Biochemist: The target is a DUF2158 domain-containing protein from Pseudomonadota, and the binder is an antibody Fv.

Target sequence: MSNDSLFSVGDIVTLKSGGPAMTVMEVNTEPNIDIDGDIEIDANGRTVYVPNGNYTCQWFAGKKLESGVFPKESLLAVENNK

Starting design: VH: QVQLQESGPGLVKPSETLSLTCTVSGFSSSSYSVHWVRQAPGKGLEWLGVINKKGITSYNTPFTSRLTISVDTSKNQFSLKLSSVTAADTAVYYCARATDTAFAHWGQGTLVTVSS VL: EIVLTQSPDFQSVTPKEKVTITCRASQSIGSYLHWYQQKPDQSPKLLIKHASTLESGIPSRFSGSGSGTDFTLTINSLEAEDAATYYCQQVFDQPLTFGQGTKLEIK

Folding the sequences together gives this model.
């Protein structure tokens, strides 16, 4: 099973380089561009969005809440034993 | 070579329907999205809507009840109809083809004046 | 709807000077922003796509930068033919929107 699977809001992750556990707060998205360079539009005329590979995460540095945007390649899922 | 050309009447009476045609060459009308943009005299650019290669349309919010964008692929022509026009609809109207979301190809524009 | 606010609205400039025009988005749009030049009685002309990619055929004195909400168009040595109105455009979300325009004039 690949660590390249999508993370979801609420998942606990850490940086591959170490550091604190972080909570995924947002799956960042971008417009889906088809092979011809057009923005994909659904049947209701709305832009189709896809994950862009980045995640907005939050963590505590002591008592201070911090936030940042991280590419999926920098993140590891924290094993959920509970 | 990609070309777009707008055509239609230059004068439309209030309450009537503005009807324009965008004739395209150098690409198939079934392969690319075409957008409509207008510019009131002395004013900025206003996006009106798009028809994508699947024939799905999306319209800017103020126009959803009055605007129809369509395509006739047998004639390589896109059409715009704007109903119930007022003087506020006086503008230069452009059609444009998007490539990688950017409007690299524009028609030369056609002025439509709404006046009694 | 995503609002794009350009600054300044007008600028009178001397040839050879560096000109900077900004575009601020009301929410993050990644790099889904394009720049256009429009001269009187002409159609808009694409200059910069995806915030920073120079369109083919556009002089190298033009450049773009930024991502997210703050974007800049730079003309590094203004030429007389650069007198025009410049528009930014976001294509991140529909409705697609343009900035209000920045008019450059030659002193």
């Amino acid at each position: 099973m690949s660590n390249d699977s999508l993370f979801s809001v609420g998942d606990i992750v850490t940086l591959k380089s170490g550091g604190p556990a972080m909570t995924v707060m947002e799956v960042n998205t971008e417009p889906n561009i088809d092979i011809d360079g057009d923005i994909e539009i659904d049947a209701n005329g709305r832009t189709v969005y896809v994950p862009n590979g980045n995640y907005t995460c939050q963590w505590f540095a002591g008592k201070k809440l911090e936030s940042g945007v991280f590419p999926k390649e920098s993140l590891l899922a924290v094993e959920n034993n509970k | 070579q990609v070309q777009l050309q707008e055509s239609g009447p230059g004068l439309v009476k209030p309450s009537e329907t503005l009807s324009l045609t965008c004739t395209v060459s150098g690409f198939s009308s079934s392969s690319y999205s075409v957008h409509w943009v207008r510019q009131a005299p002395g004013k900025g650019l206003e996006w009106l809507g798009v028809i994508n290669k699947k024939g799905i349309t999306s319209y800017n919010t103020p126009f959803t009840s009055r605007l129809t964008i369509s395509v006739d692929t047998s004639k390589n022509q896109f059409s715009l109809k704007l109903s119930s026009v007022t003087a506020a609809d006086t503008a230069v109207y452009y059609c444009a083809r998007a490539t990688d979301t950017a409007f690299a190809h524009w028609g030369q524009g056609t002025l439509v004046t709404v006046s009694s | 709807e995503i609002v794009l606010t350009q600054s300044p609205d007008f600028q009178s400039v001397t040839p050879k000077e560096k000109v900077t025009i900004t575009c601020r988005a009301s929410q993050s749009i990644g790099s889904y922003l394009h720049w256009y030049q429009q001269k009187p009685d002409q159609s808009p002309k694409l200059l910069i796509k995806h915030a920073s990619t120079l369109e083919s055929g556009i002089p190298s004195r033009f450049s773009g930068s930024g991502s997210g909400t703050d974007f800049t168009l730079t003309i590094n040595s203004l030429e007389a033919e650069d007198a025009a109105t410049y528009y930014c455009q976001q294509v991140f979300d529909q409705p697609l929107t343009f900035g209000q325009g920045t008019k450059l004039e030659i002193k």

How does this design sit on the target?

Structural biologist: Every verdict on binding here is computed from predicted structures, with nothing measured. Numbering is sequential along each chain; binder residues carry VH or VL, and the rest are the target's.

The Fv mainly grips an acidic loop. VH Ser33 hydrogen-bonds to Asp38, and VH Lys53 forms salt bridges with Asp34 and Asp36. VH Ser58 bonds to the Gly45 backbone, while VH Asp100 and VH Thr101 pair backbone to backbone with Gly37. On the flanking strands, VL Tyr32 meets Glu30 and Pro31, and VL Phe92 and VL Asp93 meet Tyr49.

Biochemist: The first round changes VH serine 58 to tyrosine, in CDR-H2. What happens?

Structural biologist: Predicted affinity is lower. Serine lies against Gly45 and hydrogen-bonds to its backbone, whereas the tyrosine variant has no reliable placement. A large ring may not fit so near the target's main chain. The starting design remains the current lead.

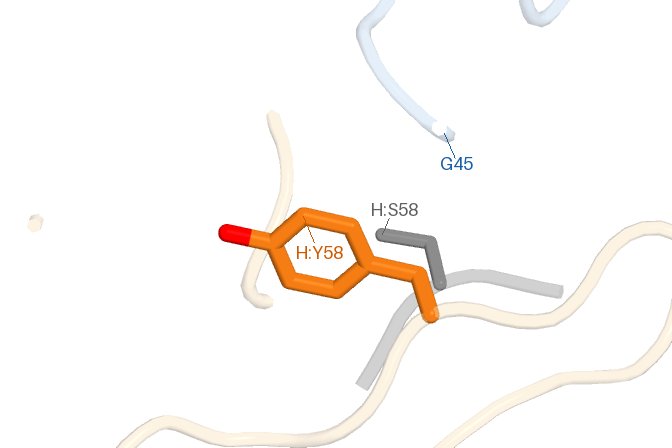
VH serine 58 to tyrosine beside Gly45, with the old side chain gray, the new one orange and target residues blue. Dashes in these pictures mark polar contacts in a single prediction; only those that persist from model to model count as bonds in the text.

Biochemist: What about VH tyrosine 32 to leucine and VH serine 33 to tyrosine, with VL tyrosine 32 to glutamate and VL aspartate 93 to glutamate?

Structural biologist: That is expected to hurt greatly. The original residues span CDR-H1, L1 and L3, with hydrogen bonds to Asp38, Glu30 and Tyr49; the new contacts are uncertain. Crowding at Asp38 or repulsion from Glu30 could contribute, but no change is isolated.

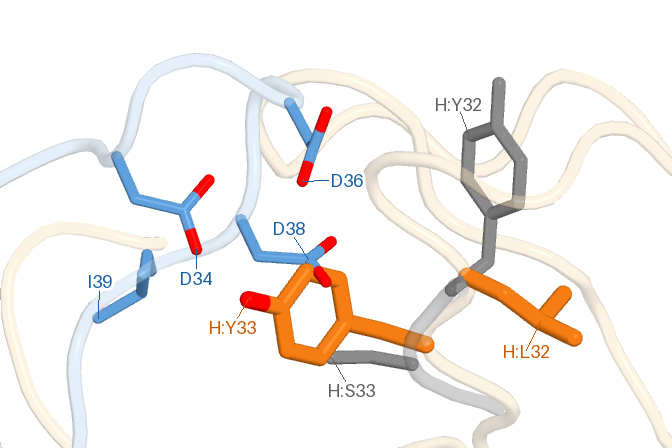
VH serine 33 to tyrosine and VH tyrosine 32 to leucine, overlaid on the earlier pose near Asp36 and Asp38.

Biochemist: And VL phenylalanine 92 to glutamine, in CDR-L3?

Structural biologist: It lowers predicted affinity. The phenylalanine ring rests against Pro31 and Tyr49. Glutamine cannot be placed with confidence, but a flexible polar amide probably replaces that flat surface poorly.

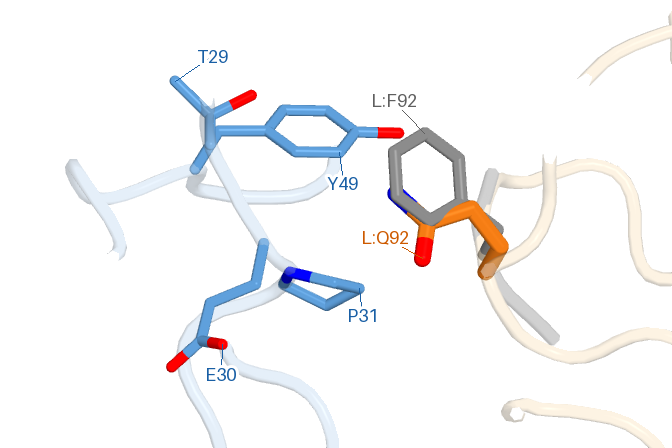
VL phenylalanine 92 to glutamine near Pro31 and Tyr49.

Biochemist: Suppose we combine VH asparagine 52 to isoleucine, VH lysine 53 to tyrosine, VL phenylalanine 92 to asparagine and VL aspartate 93 to glutamate?

Structural biologist: Predicted affinity is far lower, and the binding geometry is unresolved. CDR-H2 loses the positive charge that pairs with Asp34 and Asp36, while CDR-L3 loses its ring against Pro31 and Tyr49. Either loss could matter, as could the accompanying changes beside Ile41 and Tyr49.

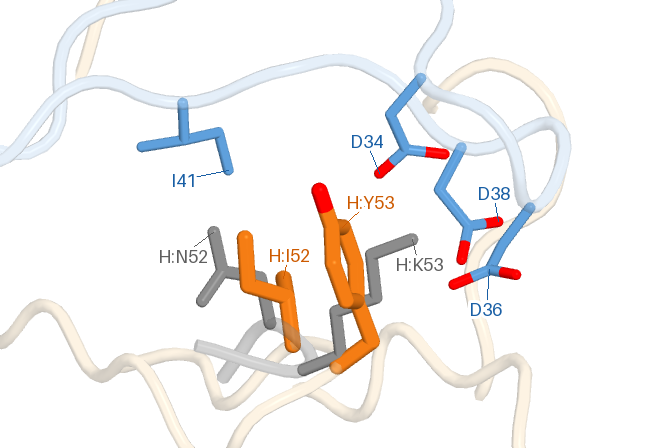
VH lysine 53 to tyrosine and VH asparagine 52 to isoleucine near Asp34, Asp36 and Ile41.

Biochemist: How about VH isoleucine 56 to threonine, VH serine 58 to arginine, VH aspartate 100 to phenylalanine and VH threonine 101 to alanine?

Structural biologist: Together they are expected to hurt. In the current lead, the CDR-H2 pair lies near Gly45 and the CDR-H3 pair bonds to Gly37, with the threonine also touching Ile39. Backbone bonds can survive substitution, but without a dependable model of the variant, their fate is unknown.

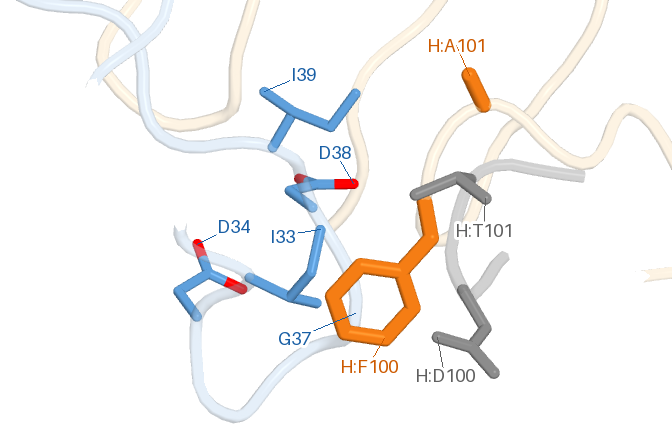
VH aspartate 100 to phenylalanine and VH threonine 101 to alanine, overlaid on the earlier pose near Gly37 and Ile39.

Biochemist: What does VL phenylalanine 92 to leucine do?

Structural biologist: Predicted affinity drops, and no clear arrangement emerges. Leucine keeps the hydrophobic character but lacks the ring, which suggests that Pro31 and Tyr49 prefer a broad aromatic face.

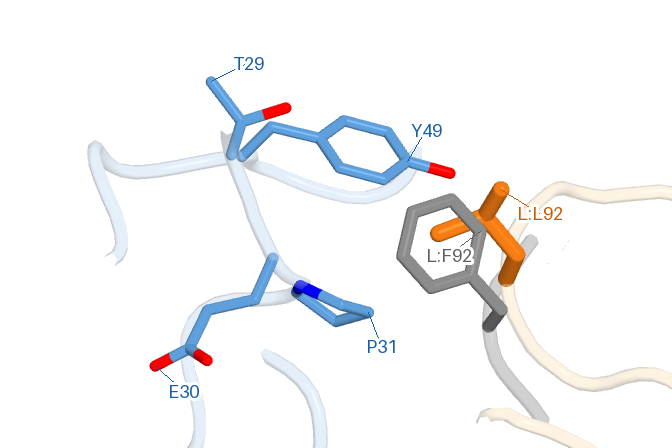
VL phenylalanine 92 to leucine beside Pro31 and Tyr49.

Biochemist: And VH isoleucine 56 to alanine, in CDR-H2?

Structural biologist: This is expected to hurt, so the starting design is still the current lead. Isoleucine only grazes Ile41, Asp42, Ala43 and Gly45, and alanine's position is uncertain. Such light contacts do not readily explain the result.

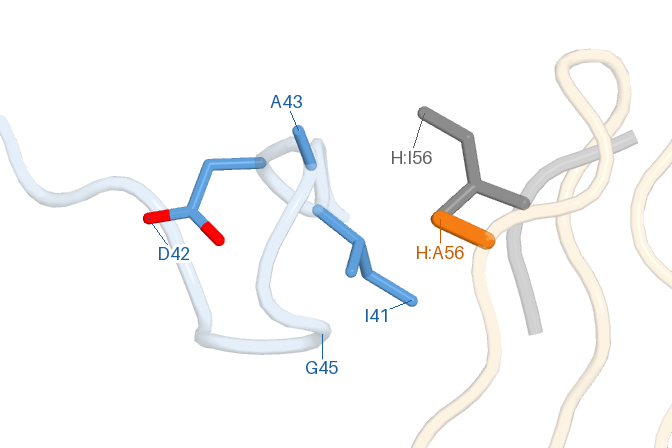
VH isoleucine 56 to alanine near Ile41, Asp42, Ala43 and Gly45.

Biochemist: What about VL phenylalanine 92 to tryptophan?

Structural biologist: Predicted affinity is higher, and this becomes the current lead. Tryptophan keeps the packing against Pro31 and Tyr49 and the backbone hydrogen bond to Tyr49, and it also reaches Glu30. Its larger aromatic face plausibly covers these strands better. Elsewhere, VH Ile56 settles against Ile41, VL Tyr32 meets Ile33, and VL Gln94 gains a backbone hydrogen bond to Thr47.

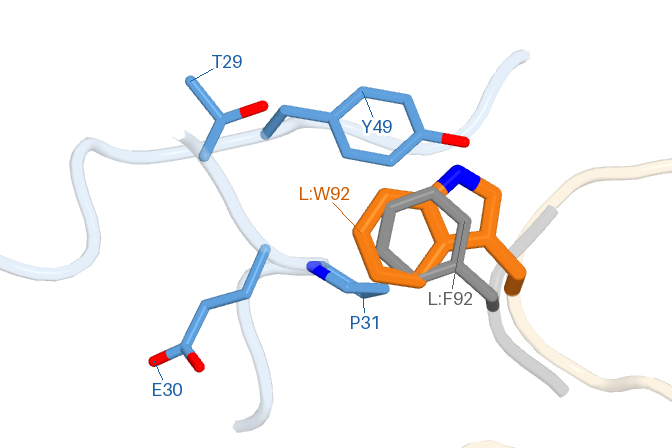
VL phenylalanine 92 to tryptophan beside Glu30, Pro31 and Tyr49.

Biochemist: From there, what follows from VH isoleucine 56 to valine with VL tyrosine 32 to aspartate?

Structural biologist: The pair is expected to hurt badly and is dropped. One change shortens the side chain against Ile41; the other removes the CDR-L1 ring from Pro31 and Ile33. The variant has no trustworthy pose, though a carboxylate seems ill suited to a nonpolar patch beside Glu30.

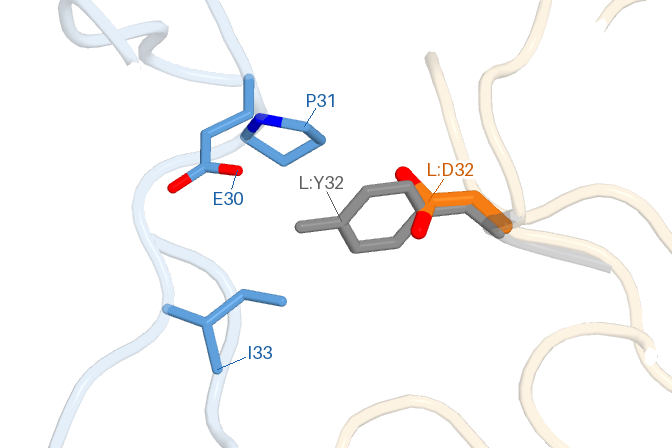
VL tyrosine 32 to aspartate, overlaid on the earlier pose near Glu30, Pro31 and Ile33.

Biochemist: In CDR-H1, how do VH tyrosine 32 to phenylalanine and VH serine 33 to alanine fare?

Structural biologist: They are expected to help, and both enter the current lead. The tyrosine has no consistent contact, whereas phenylalanine leans on Asp36. Alanine gives up serine's side-chain hydrogen bond to Asp38 but nestles against that residue and bonds through the backbone. VH Asn52 and VL Gln94 also gain packing against Ile41, and VL Val91 against Ile39. The loop may seat more snugly, though neither change can take sole credit.

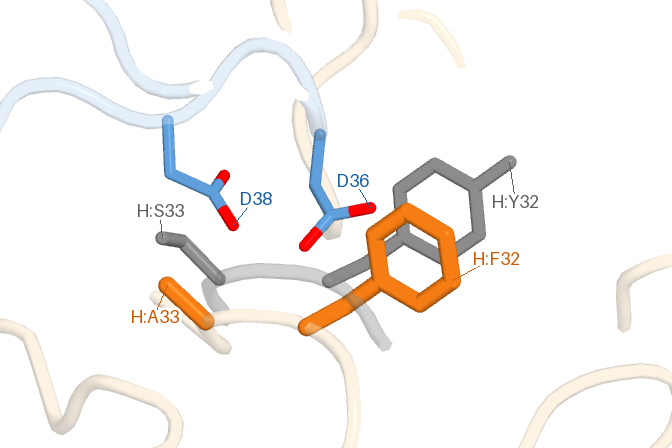
VH serine 33 to alanine and VH tyrosine 32 to phenylalanine beside Asp36 and Asp38.

Biochemist: The next round combines VH phenylalanine 32 to tyrosine, VH lysine 53 to arginine, VH isoleucine 56 to asparagine and VL tyrosine 32 to tryptophan. What is the result?

Structural biologist: Predicted affinity rises, and all four are carried forward. VL Trp32 gives up tyrosine's hydrogen bond to Glu30 but extends its packing from Glu30 and Pro31 to Ile33 and Ile39. VH Arg53 keeps the Asp34 salt bridge, loses the one to Asp36 and lies against Ile35. VH Asn56 adds hydrogen bonds to the Ile41 and Asp42 backbone, while VH Tyr32 stays on Asp36.

Nearby, the backbone bond of VH Ala33 moves from Asp38 to Asp36, and VH His35 and VH Ala98 engage Asp38. VL Gln94 loses its Thr47 bond. Wider hydrophobic coverage may contribute, but the gain belongs to the whole set.

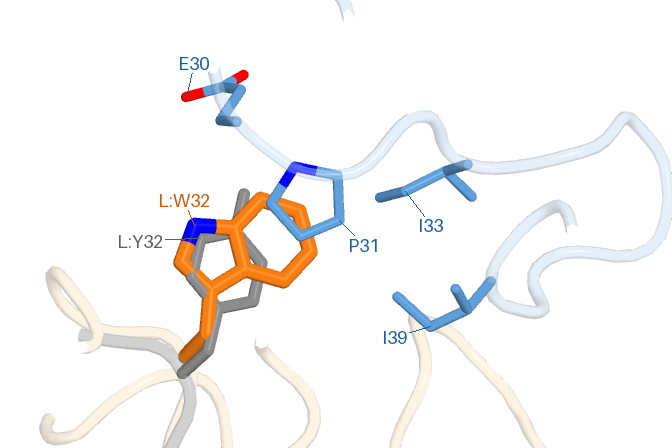
VL tyrosine 32 to tryptophan among Glu30, Pro31, Ile33 and Ile39.

Biochemist: What of VH asparagine 52 to glycine, VH threonine 57 to arginine, VH serine 58 to methionine and VH aspartate 100 to serine?

Structural biologist: Predicted affinity falls steeply. The original CDR-H2 residues lie along Ile41 and Gly45, and the CDR-H3 aspartate bonds to Gly37 through its backbone. Their replacements cannot be located reliably. Lost packing at Ile41 and extra bulk near Gly45 are possible causes.

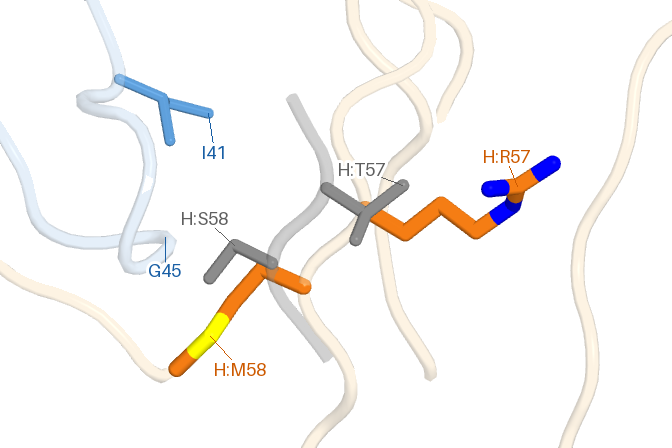
VH serine 58 to methionine and VH threonine 57 to arginine near Ile41 and Gly45.

Biochemist: And VH threonine 99 to glutamine, in CDR-H3?

Structural biologist: Predicted affinity is about the same. Either side chain only brushes Gly37, so there seems little to gain or lose. The current lead keeps threonine.

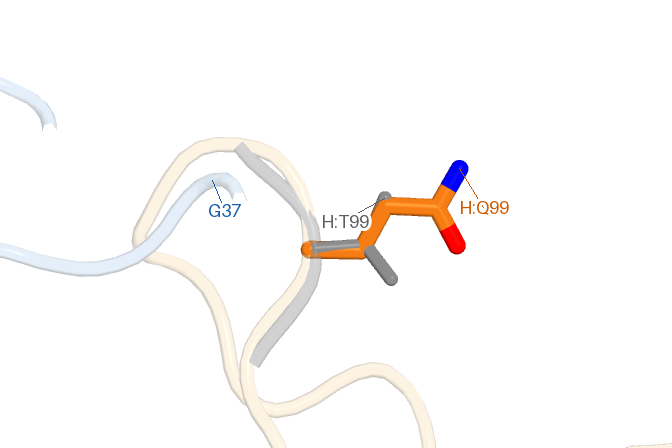
VH threonine 99 to glutamine beside Gly37.

Biochemist: What does VH asparagine 56 to isoleucine do alone?

Structural biologist: It is expected to make little difference, and asparagine stays. Isoleucine loses the hydrogen bonds to the target backbone but still covers Ile41, Asp42 and Ala43, while VL Gln94 picks up Arg46 and Thr47. This suggests asparagine is not essential to the earlier four-change gain.

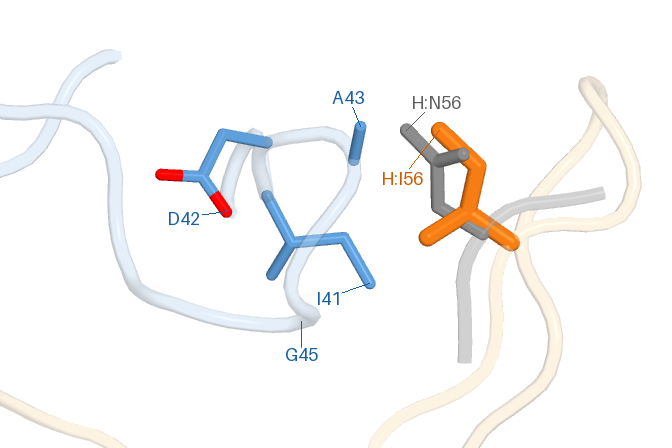
VH asparagine 56 to isoleucine near Ile41, Asp42 and Ala43.

Biochemist: How about VH tyrosine 32 to glutamate in CDR-H1, with VH valine 50 to isoleucine in CDR-H2?

Structural biologist: That is expected to hurt. The binder shifts: glutamate leaves the tyrosine's place on Asp36 and hydrogen-bonds to the target's Asn28, Asn52 and Asn54. Isoleucine meets Pro31, whereas valine skims Ile41. VH Ala33 loses its hold on Asp36 and Asp38, and VH Asn52 leaves Ile41. The new contacts apparently do not make up for those losses.

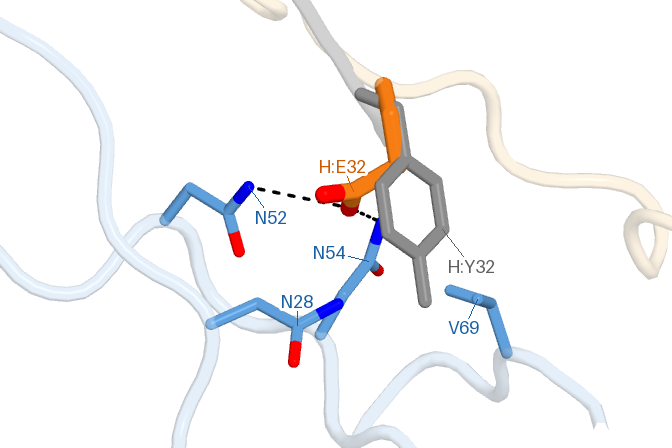
VH tyrosine 32 to glutamate near the target's Asn28, Asn52, Asn54 and Val69, with the old binder overlaid on the new pose.

Biochemist: Suppose we take VH arginine 53 to lysine, VH asparagine 56 to isoleucine, VL tryptophan 32 to phenylalanine and VL glutamine 94 to proline?

Structural biologist: Predicted affinity is much lower, with no settled pose. Lysine and isoleucine both appear in earlier leads, which casts some suspicion on the VL changes. Phenylalanine offers less surface around Pro31, and proline replaces a side chain touching Ile41 while constraining the CDR-L3 backbone. This round cannot separate their effects.

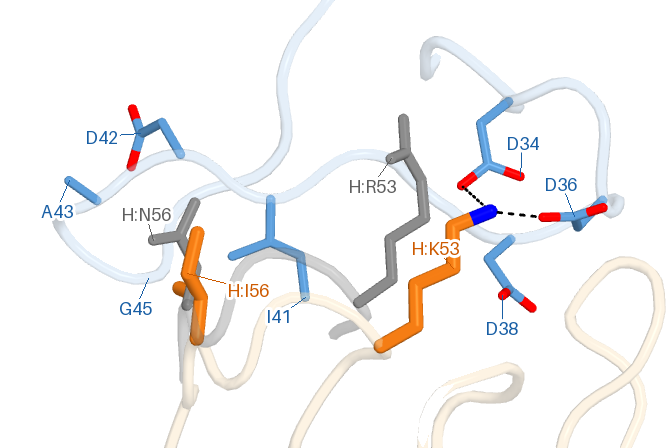
VH asparagine 56 to isoleucine and VH arginine 53 to lysine near Asp34, Asp36, Ile41 and Asp42.

Biochemist: And VH tyrosine 32 to glutamate by itself?

Structural biologist: It is expected to hurt severely. Tyrosine rests on Asp36, but glutamate finds no stable partner, plausibly because the acidic loop repels it. The binder moves, breaking the VH Ala33 bond to Asp36 and the VH Arg53 salt bridge to Asp34, although VL Asp93 and VL Gln94 gain bonds to Thr47.

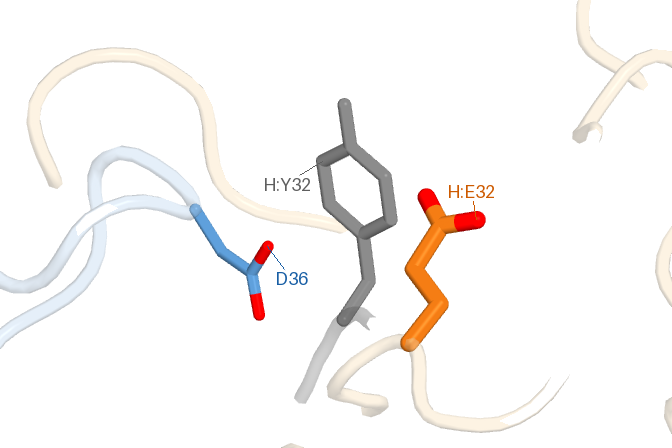
VH tyrosine 32 to glutamate beside Asp36.

Biochemist: What about VH serine 58 to alanine with VL tryptophan 32 to phenylalanine?

Structural biologist: Predicted affinity is essentially unchanged, so the current lead stands. Alanine stays against Gly45 without the hydrogen bond, and phenylalanine retains Glu30, Pro31 and Ile39 but misses Ile33. A small residue and an aromatic ring may suffice at these respective sites. That makes VL Pro94 a likelier culprit in its round, though it is never tested alone.

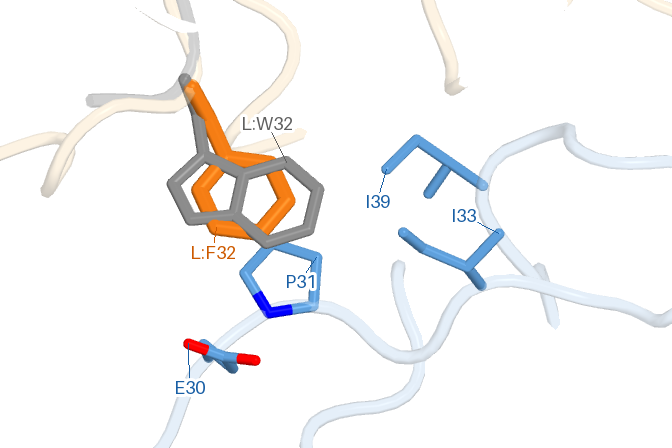
VL tryptophan 32 to phenylalanine among Glu30, Pro31, Ile33 and Ile39.

Biochemist: Which design comes out best overall?

Structural biologist: The current lead from round eleven: VH: QVQLQESGPGLVKPSETLSLTCTVSGFSSSSYAVHWVRQAPGKGLEWLGVINRKGNTSYNTPFTSRLTISVDTSKNQFSLKLSSVTAADTAVYYCARATDTAFAHWGQGTLVTVSS VL: EIVLTQSPDFQSVTPKEKVTITCRASQSIGSWLHWYQQKPDQSPKLLIKHASTLESGIPSRFSGSGSGTDFTLTINSLEAEDAATYYCQQVWDQPLTFGQGTKLEIK

Its predicted affinity is far higher than the starting design's, and its interface is modelled with confidence. It differs by VH Ala33, VH Arg53, VH Asn56, VL Trp32 and VL Trp92.

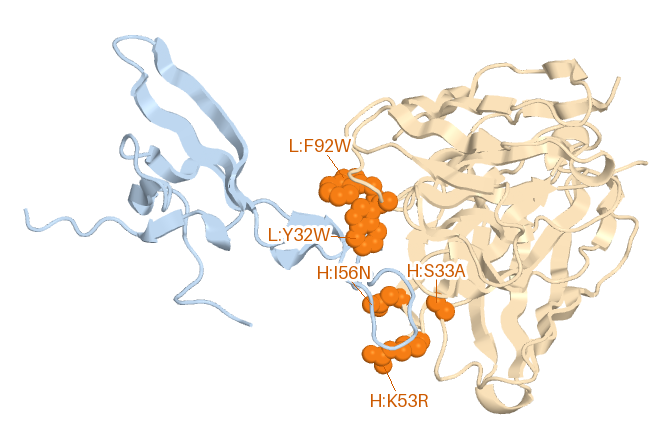
The whole final complex, with the target pale blue, the binder pale orange and side chains that differ from the start as orange spheres.

Biochemist: So what does this target want from a binder?

Structural biologist: The predictions favor aromatic faces in VL: tryptophan at VL 92 over Pro31 and Tyr49, the only gain traced to a single change, and a ring at VL 32 reaching from Pro31 toward Ile39. Along the acidic loop, they favor tyrosine or phenylalanine at VH 32, a small residue at VH 33 and a positive charge at VH 53 facing Asp34. VH His35 holds Asp38, and the backbone of VH 100 and VH 101 holds Gly37. Asparagine and isoleucine both suit VH 56 beside Ile41, while VH 58 appears best kept small.

They disfavor glutamate at VH 32, a nonaromatic residue at VL 92, alanine at VH 56 and bulk at VH 58. Acidic residues at VL 32 and proline at VL 94 also look risky, though that evidence comes only from combined changes.